Substitutions in a minibinder against a thymidylate kinase-like protein

The target is a thymidylate kinase-like domain-containing protein from candidate phyla bacteria: MGYKRIEIDGNDGTGKTTRVKFLKKMYPGYEILDRGLLSQWVMEDFRFNGGYQIDQLMGFREDTLYITLYTTVEKSQERIVKRGDSLDEEYHNKEDLRKYNARFAFLAQHERVNFIKSDDFVESMEQICSLIDSD

The starting design was an 87-residue minibinder: MSEEDEIFENDMISFAISRISKRLGKPYEVKESWSQEEKLKYLKENFGELFEDVKNDEELVEILLKINEPGGEEFLNKLIKKIKKKQ

Backbone model:
């Protein structure tokens, strides 16, 4: 019934690393991962180029809370630039961000996925903490 | 302190203020774009009674960070109880 693991997934620039750092301090008894199952599935082009169906998504663990962060391409790029990275690189450009945004949104239709808008730090963190505390 | 550590600390301060606001039933009105100094000023103006014995901003930040750690809710409860006893 209780979670032992928390996986924070999401596209580049959604604020995963900061929230993982925060959660490790607040919930030191949990295994907290920056990227997990959903990021793994998103990266495999064959799943999406061939008309992948949501019922083929497997590998969910009962002891794991699955959170996917999302935001706009524009906000992701703002964060990427603020951290000192180039928008010309793989995964940082608009085409890649749009592609992976769509893939994460598709996977978020699965009932096990908690899809959380990461535009505001405090609002998103309160939603994450509420999910953990309600367990 | 690195710029990354300062940004993280500023976010930690925001979250601590949010927890205080929720506990006291008051609105959370901090803006994400605010500097650490602006957030601490807001805290003093709206929740200053909790921090009357705090000597400086460094000590205030330490208290806010403690609120976000394990046991922080109990710590906040004790702080509130101390103010009620003084009144």
């Amino acid at each position: 019934m209780g979670y032992k693991r928390i996986e924070i997934d999401g596209n580049d620039g959604t604020g995963k690393t900061t929230r993982v750092k925060f959660l490790k301090k607040m919930y030191p008894g949990y295994e907290i991962l920056d990227r997990g199952l959903l990021s793994q599935w998103v990266m495999e082009d064959f799943r999406f180029n061939g008309g992948y169906q949501i019922d083929q998504l497997m590998g969910f663990r009962e002891d794991t809370l699955y959170i996917t962060l999302y935001t706009t391409v524009e906000k992701s790029q703002e964060r990427i630039v603020k951290r000192g990275d180039s928008l010309d690189e793989e995964y940082h450009n608009k085409e890649d961000l749009r592609k992976y945004n769509a893939r994460f949104a598709f996977l978020a239709q699965h009932e096990r996925v908690n899809f959380i808008k990461s535009d505001d730090f405090v609002e998103s963190m309160e939603q994450i903490c509420s999910l953990i505390d309600s367990d | 302190m690195s710029e990354e550590d300062e940004i993280f600390e500023n976010d930690m301060i925001s979250f601590a203020i949010s927890r205080i606001s929720k506990r006291l039933g008051k609105p959370y009105e901090v803006k994400e774009s605010w500097s650490q100094e602006e957030k601490l000023k807001y805290l003093k103006e709206n929740f200053g009674e909790l921090f009357e014995d705090v000597k400086n901003d460094e000590e205030l930040v330490e208290i806010l960070l403690k609120i976000n750690e394990p046991g922080g809710e109990e710590f906040l409860n004790k702080l509130i109880k101390k103010i009620k006893k003084k009144q």

The site was mostly helical. The target's Phe22, Met26, Phe121, Val122, Met125 and Cys129 formed a hydrophobic surface, with Lys21 and Lys25 to one side and Asp120 and Glu126 to the other. The binder laid its first helix across this surface, presenting Phe8, Asp11, Met12 and Phe15. Its Asp5 made a salt bridge with the target's Lys21, its Ser18 hydrogen-bonded to Glu126, and its loops added contacts through Tyr28, Glu32 and Pro70. All structures and binding outcomes described here were computed, and none was measured.

Each mutant carried one substitution and was compared with the current lead, the best design up to that point.

The first mutant, Ser14Asp, was predicted to bind more weakly than the starting design. Ser14, on the binder's first helix, had only grazed the target's Val122, and with aspartate there no reliable pose emerged. A charge beside a hydrophobic side chain is costly to strip of water, which may have been the difficulty.

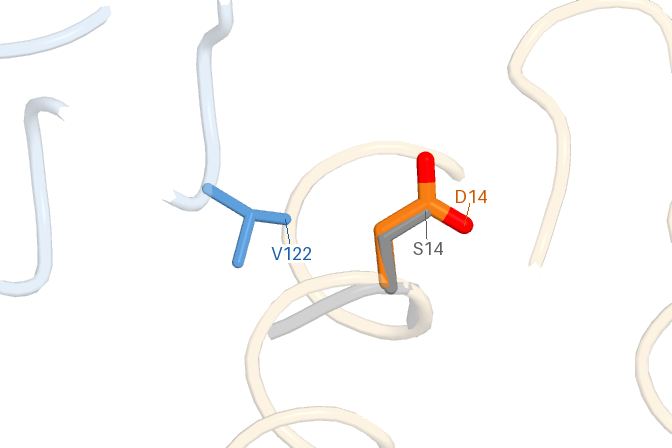
Ser14Asp beside the target's Val122, with the old side chain in gray, the new one in orange and target residues in blue. Only one of the repeated predictions is pictured each time, with dashes for its possible hydrogen bonds; the discussion ignores those that don't recur across predictions.

Phe15Tyr, one residue along, left predicted binding about the same. The phenylalanine had packed against the target's Phe22, Met26, Met125, Glu126 and Cys129. Tyrosine kept Phe22, Met125 and Glu126 but lost the two others. The retained ring apparently did enough of the work, while the hydroxyl brought no net benefit, so the lead did not change.

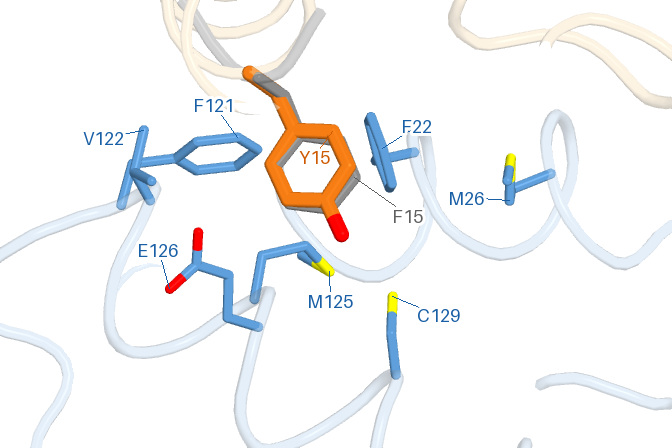
Phe15Tyr among the target's Phe22, Met26, Phe121, Val122, Met125, Glu126 and Cys129.

Met12Glu was predicted to bind more tightly and became the current lead. Methionine, on the first helix, had rested against the target's Phe22 and Lys25. Glutamate preserved the Phe22 contact and formed a salt bridge with Lys25. It probably suited this border of the hydrophobic surface because its methylenes could lie against the ring while its carboxylate met the lysine.

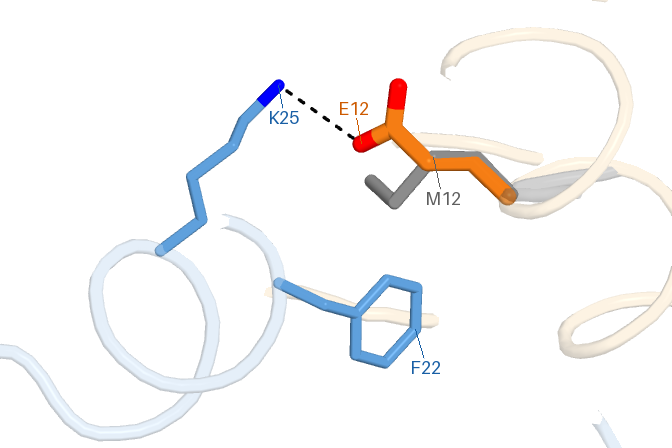
Met12Glu with the target's Phe22 and Lys25.

With Phe15Leu, the mutant was far inferior by the score. In the current lead, the ring reached the target's Phe22, Met26, Val122, Met125, Glu126 and Cys129, whereas the leucine mutant could not be docked with confidence. Leucine is hydrophobic too, so the loss suggested that the ring's size and flat shape mattered.

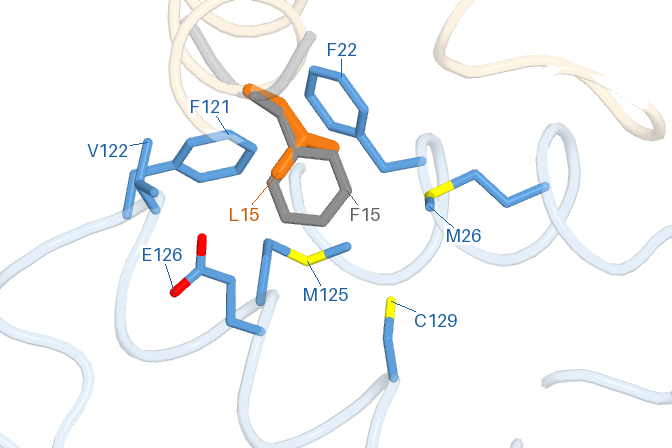
Phe15Leu facing the target's Phe22, Met26, Val122, Met125, Glu126 and Cys129.

Glu12Arg was predicted to bind much more weakly. Arginine still lay against the target's Phe22 and Lys25, but the salt bridge gave way to two positive charges close together, the likely source of the penalty. A new salt bridge elsewhere, from the binder's Lys22 to the target's Glu126, did not make up for it.

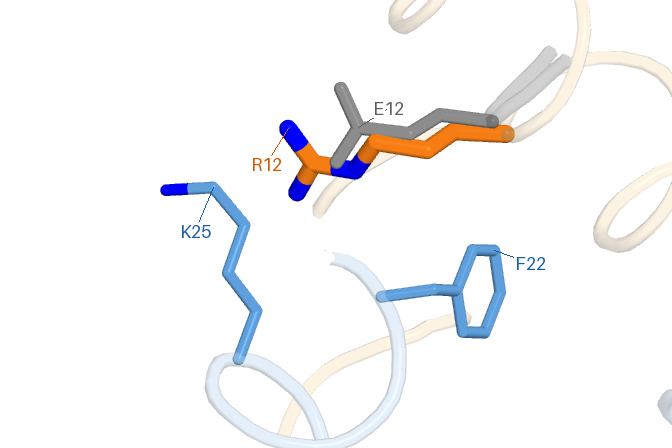
Glu12Arg next to the target's Phe22 and Lys25.

Pro70Gly, in a binder loop, made no appreciable difference to the score. Proline had packed against the target's Pro28, while glycine instead made a backbone-to-backbone hydrogen bond with the target's Lys25. The binder's Arg19 also gained contact with Met26, and its Glu32 lost the hydrogen bond to the backbone of Phe121. These changes may have roughly cancelled, and the proline was kept.

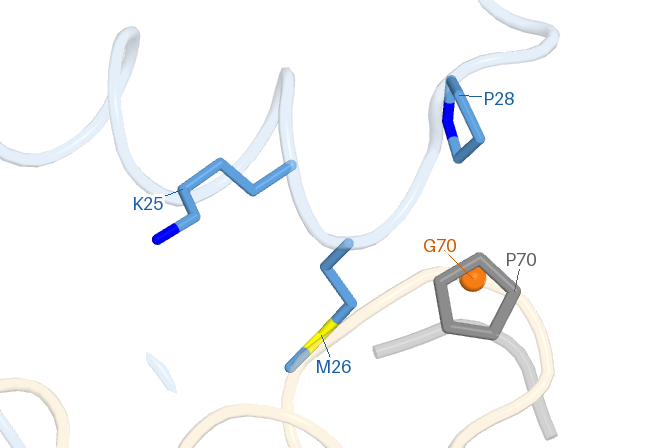
Pro70Gly near the target's Lys25, Met26 and Pro28.

Asp11Leu proved superior by the score and was carried forward alongside Glu12. Both the old and new side chains on the first helix contacted the target's Phe121, so the partner stayed the same while the chemistry changed. An aromatic ring offers a carboxylate little compensation for lost water, and leucine presumably gave it a better-matched nonpolar neighbour.

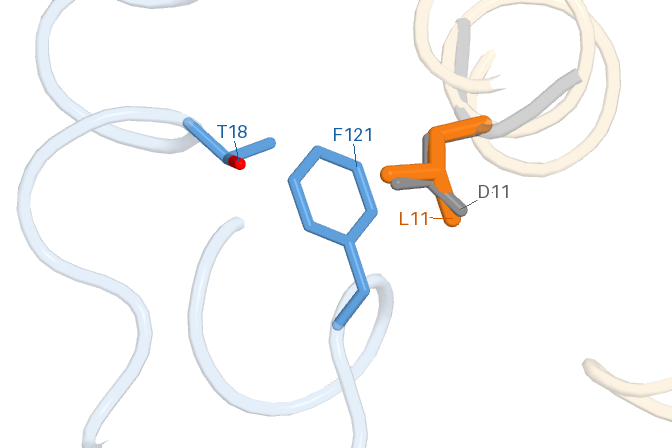
Asp11Leu with the target's Thr18 and Phe121.

For Phe15Ser, predicted binding was far weaker. The phenylalanine had been bridging the target's Phe22 and Met26 on one side and Val122, Met125 and Glu126 on the other, and the serine mutant had no dependable pose. A small polar side chain would be expected to leave the middle of that surface unfilled.

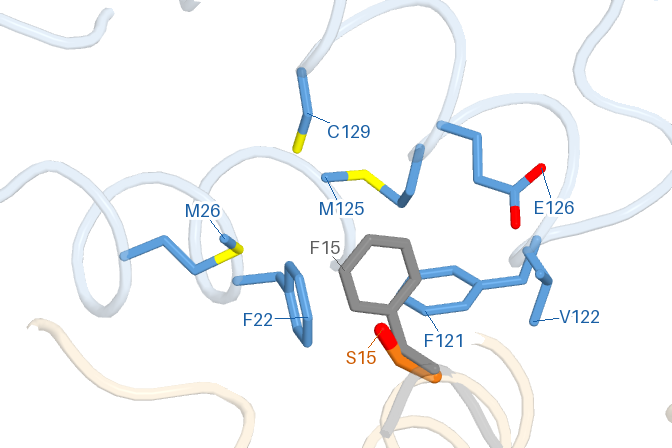
Phe15Ser opposite the target's Phe22, Met26, Val122, Met125 and Glu126.

The Ile7Glu mutant was predicted to bind more tightly, and it took over as the current lead. Ile7, early in the first helix, had made no consistent contact with the target. Glutamate just brushed the target's Lys82, and the binder's Phe15 picked up contact with Cys129. Attraction to the lysine may have helped, but so marginal a contact did not fully explain the gain.

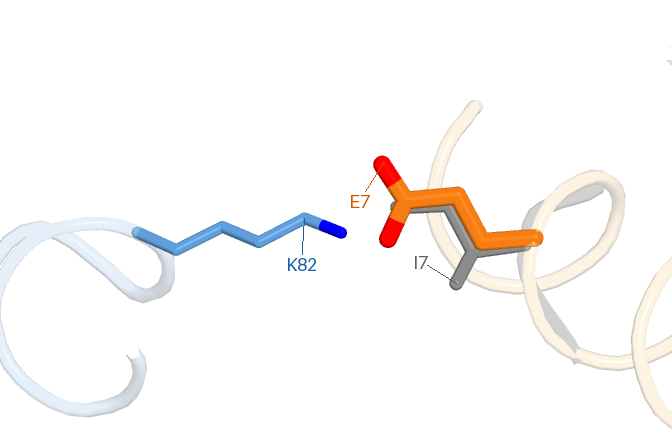
Ile7Glu and the target's Lys82.

Glu32Val came out far inferior by the score. This loop glutamate had sat close to the like charge of the target's Asp120 while hydrogen-bonding to the backbone of Phe121. Valine removed the repulsion but also the hydrogen bond, and made only glancing contact with Asp120. The binder's Pro70 lost a contact with Met26 as well. The hydrogen bond may have mattered, but Pro70Gly had lost it without a net penalty, so poor accommodation of valine in the loop could also have contributed.

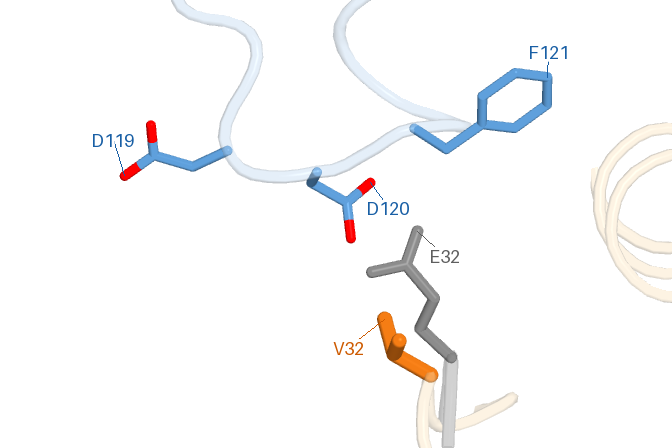
Glu32Val beside the target's Asp119, Asp120 and Phe121.

After Tyr28Asn, the score was essentially unchanged, and the substitution was not retained. The loop tyrosine had leaned on the target's Val122, whereas asparagine found no lasting partner. Elsewhere, the binder's Glu7 formed a salt bridge with Lys82 and its Phe15 lost contact with Cys129. Either the tyrosine contributed little or the new salt bridge offset its loss.

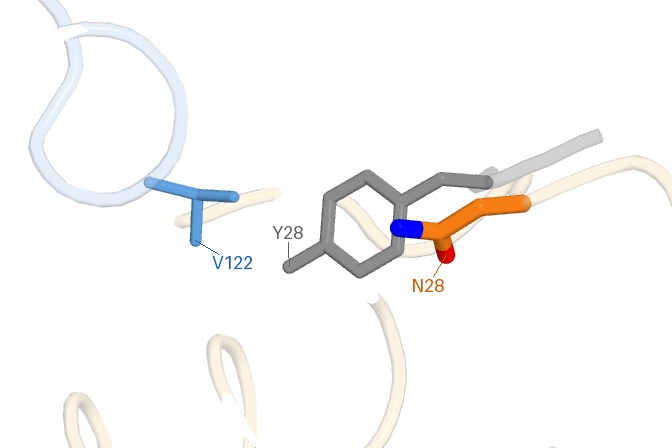
Tyr28Asn with the target's Val122.

Glu29Asp, next door in the loop, was predicted to bind about as well as the current lead, which stayed in place. Neither side chain made a persistent contact with the target. Shortening an acidic residue outside the interface, with its charge preserved, would be expected to matter little.

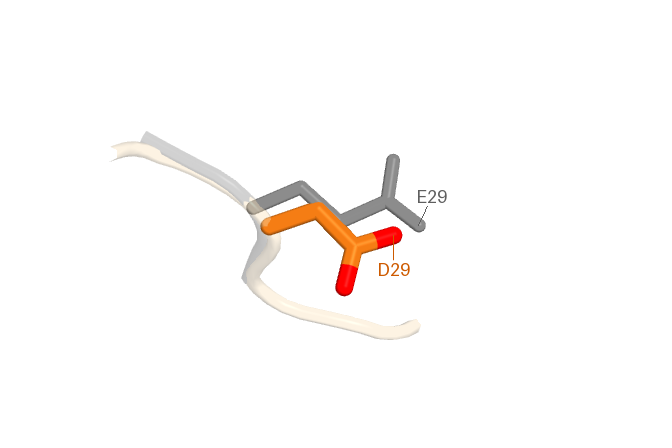
Glu29Asp, with no target residue near enough to be drawn.

Leu11Ile was inferior by the score. Both isomers packed against the target's Phe121, so the contacts alone did not account for the difference. Isoleucine branches at the beta carbon, which may have presented a poorer shape to the ring or sat less comfortably in the helix.

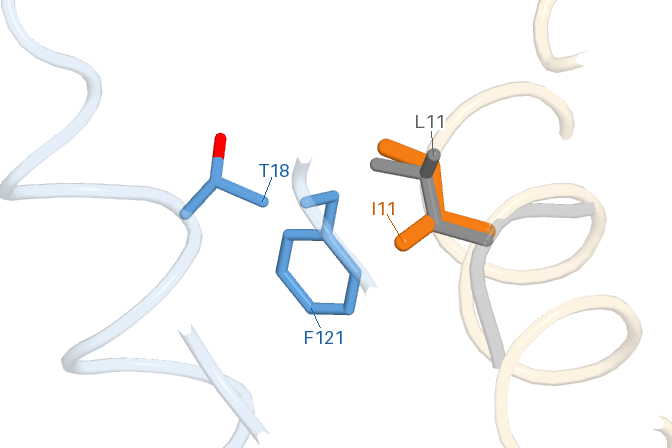
Leu11Ile against the target's Thr18 and Phe121.

Phe15Val was predicted to bind more weakly. Valine kept contact with the target's Phe22 and touched Phe121, but gave up Met26, Val122, Met125, Glu126 and Cys129, while the binder's Arg19 came to lie against Met26. The short side chain seemed unable to span the surface as a ring did. Size was not the whole story, however, since the larger leucine had suffered a steeper drop against an earlier lead, for reasons the contacts did not reveal.

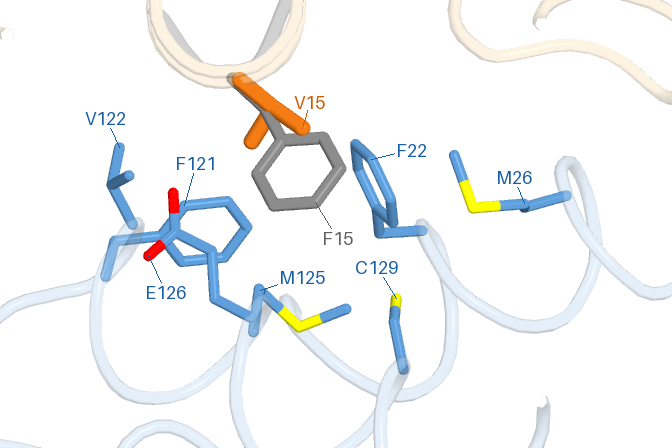
Phe15Val amid the target's Phe22, Met26, Phe121, Val122, Met125, Glu126 and Cys129.

Leu11Trp gave a mutant predicted to bind far more weakly. Tryptophan contacted the target's Phe121 just as leucine had, and gained no new partner. The indole may have been too bulky for the space. Taken with aspartate and isoleucine, this suggested a position that was particular about shape as well as hydrophobicity.

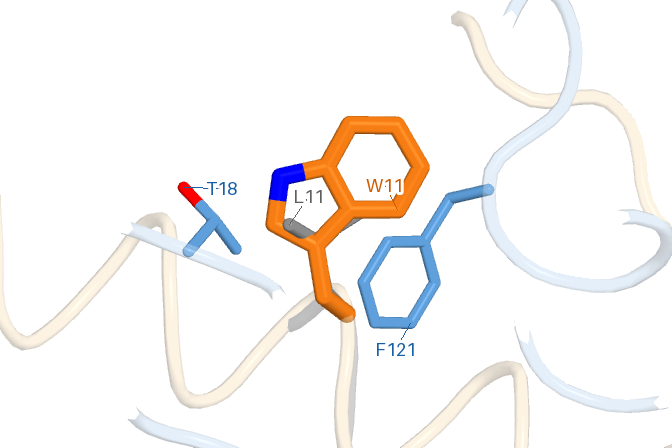
Leu11Trp by the target's Thr18 and Phe121.

Glu12Leu was far inferior by the score. Leucine packed against the target's Phe22 and Lys25, much as the original methionine had, but could not form the salt bridge. The binder's Phe15 and Pro70 both lost contact with Met26 too. Glutamate had now outperformed methionine, arginine and leucine, which pointed to its negative charge as the useful feature.

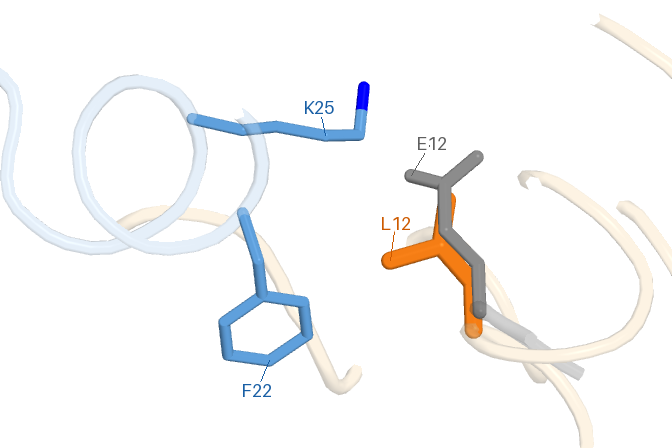
Glu12Leu alongside the target's Phe22 and Lys25.

The best design overall was therefore the lead that combined Met12Glu, Asp11Leu and Ile7Glu. It was far superior to the starting design by the score, and its interface was predicted with confidence. Its sequence was: MSEEDEEFENLEISFAISRISKRLGKPYEVKESWSQEEKLKYLKENFGELFEDVKNDEELVEILLKINEPGGEEFLNKLIKKIKKKQ

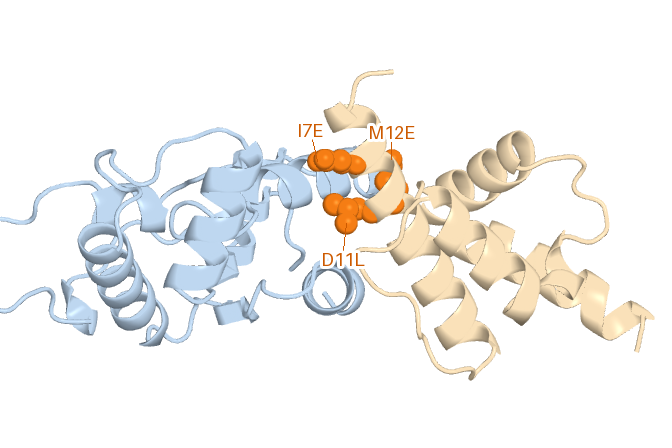
The whole final complex, with the target in pale blue, the binder in pale orange and the side chains that differ from the start as orange spheres.

For this target, the predictions favored a helix with an aromatic ring at binder position 15, spread across the target's Phe22, Met26, Val122, Met125, Glu126 and Cys129. Phenylalanine and tyrosine served about equally. They favored leucine at position 11 against the target's Phe121, and glutamate at position 12, where it could both touch Phe22 and pair with Lys25. Glutamate was also preferred to isoleucine at position 7, near the target's Lys82, though the reason was less certain, and to valine at position 32, by the backbone of Phe121.

The binder's Asp5, Phe8, Ser18 and Asn68 also contacted the target in the final model, with Phe8 against Thr18, Lys21, Phe22 and Lys25, but none was varied, so their importance remained untested. Loop positions 28, 29 and 70 each tolerated the one substitution tried. The predictions argued against leucine, valine or serine at 15, aspartate, isoleucine or tryptophan at 11, a positive or nonpolar side chain at 12, and aspartate at 14. Overall, they favored well-fitted hydrophobic side chains over the middle of the site and acidic ones facing the lysines at its edge.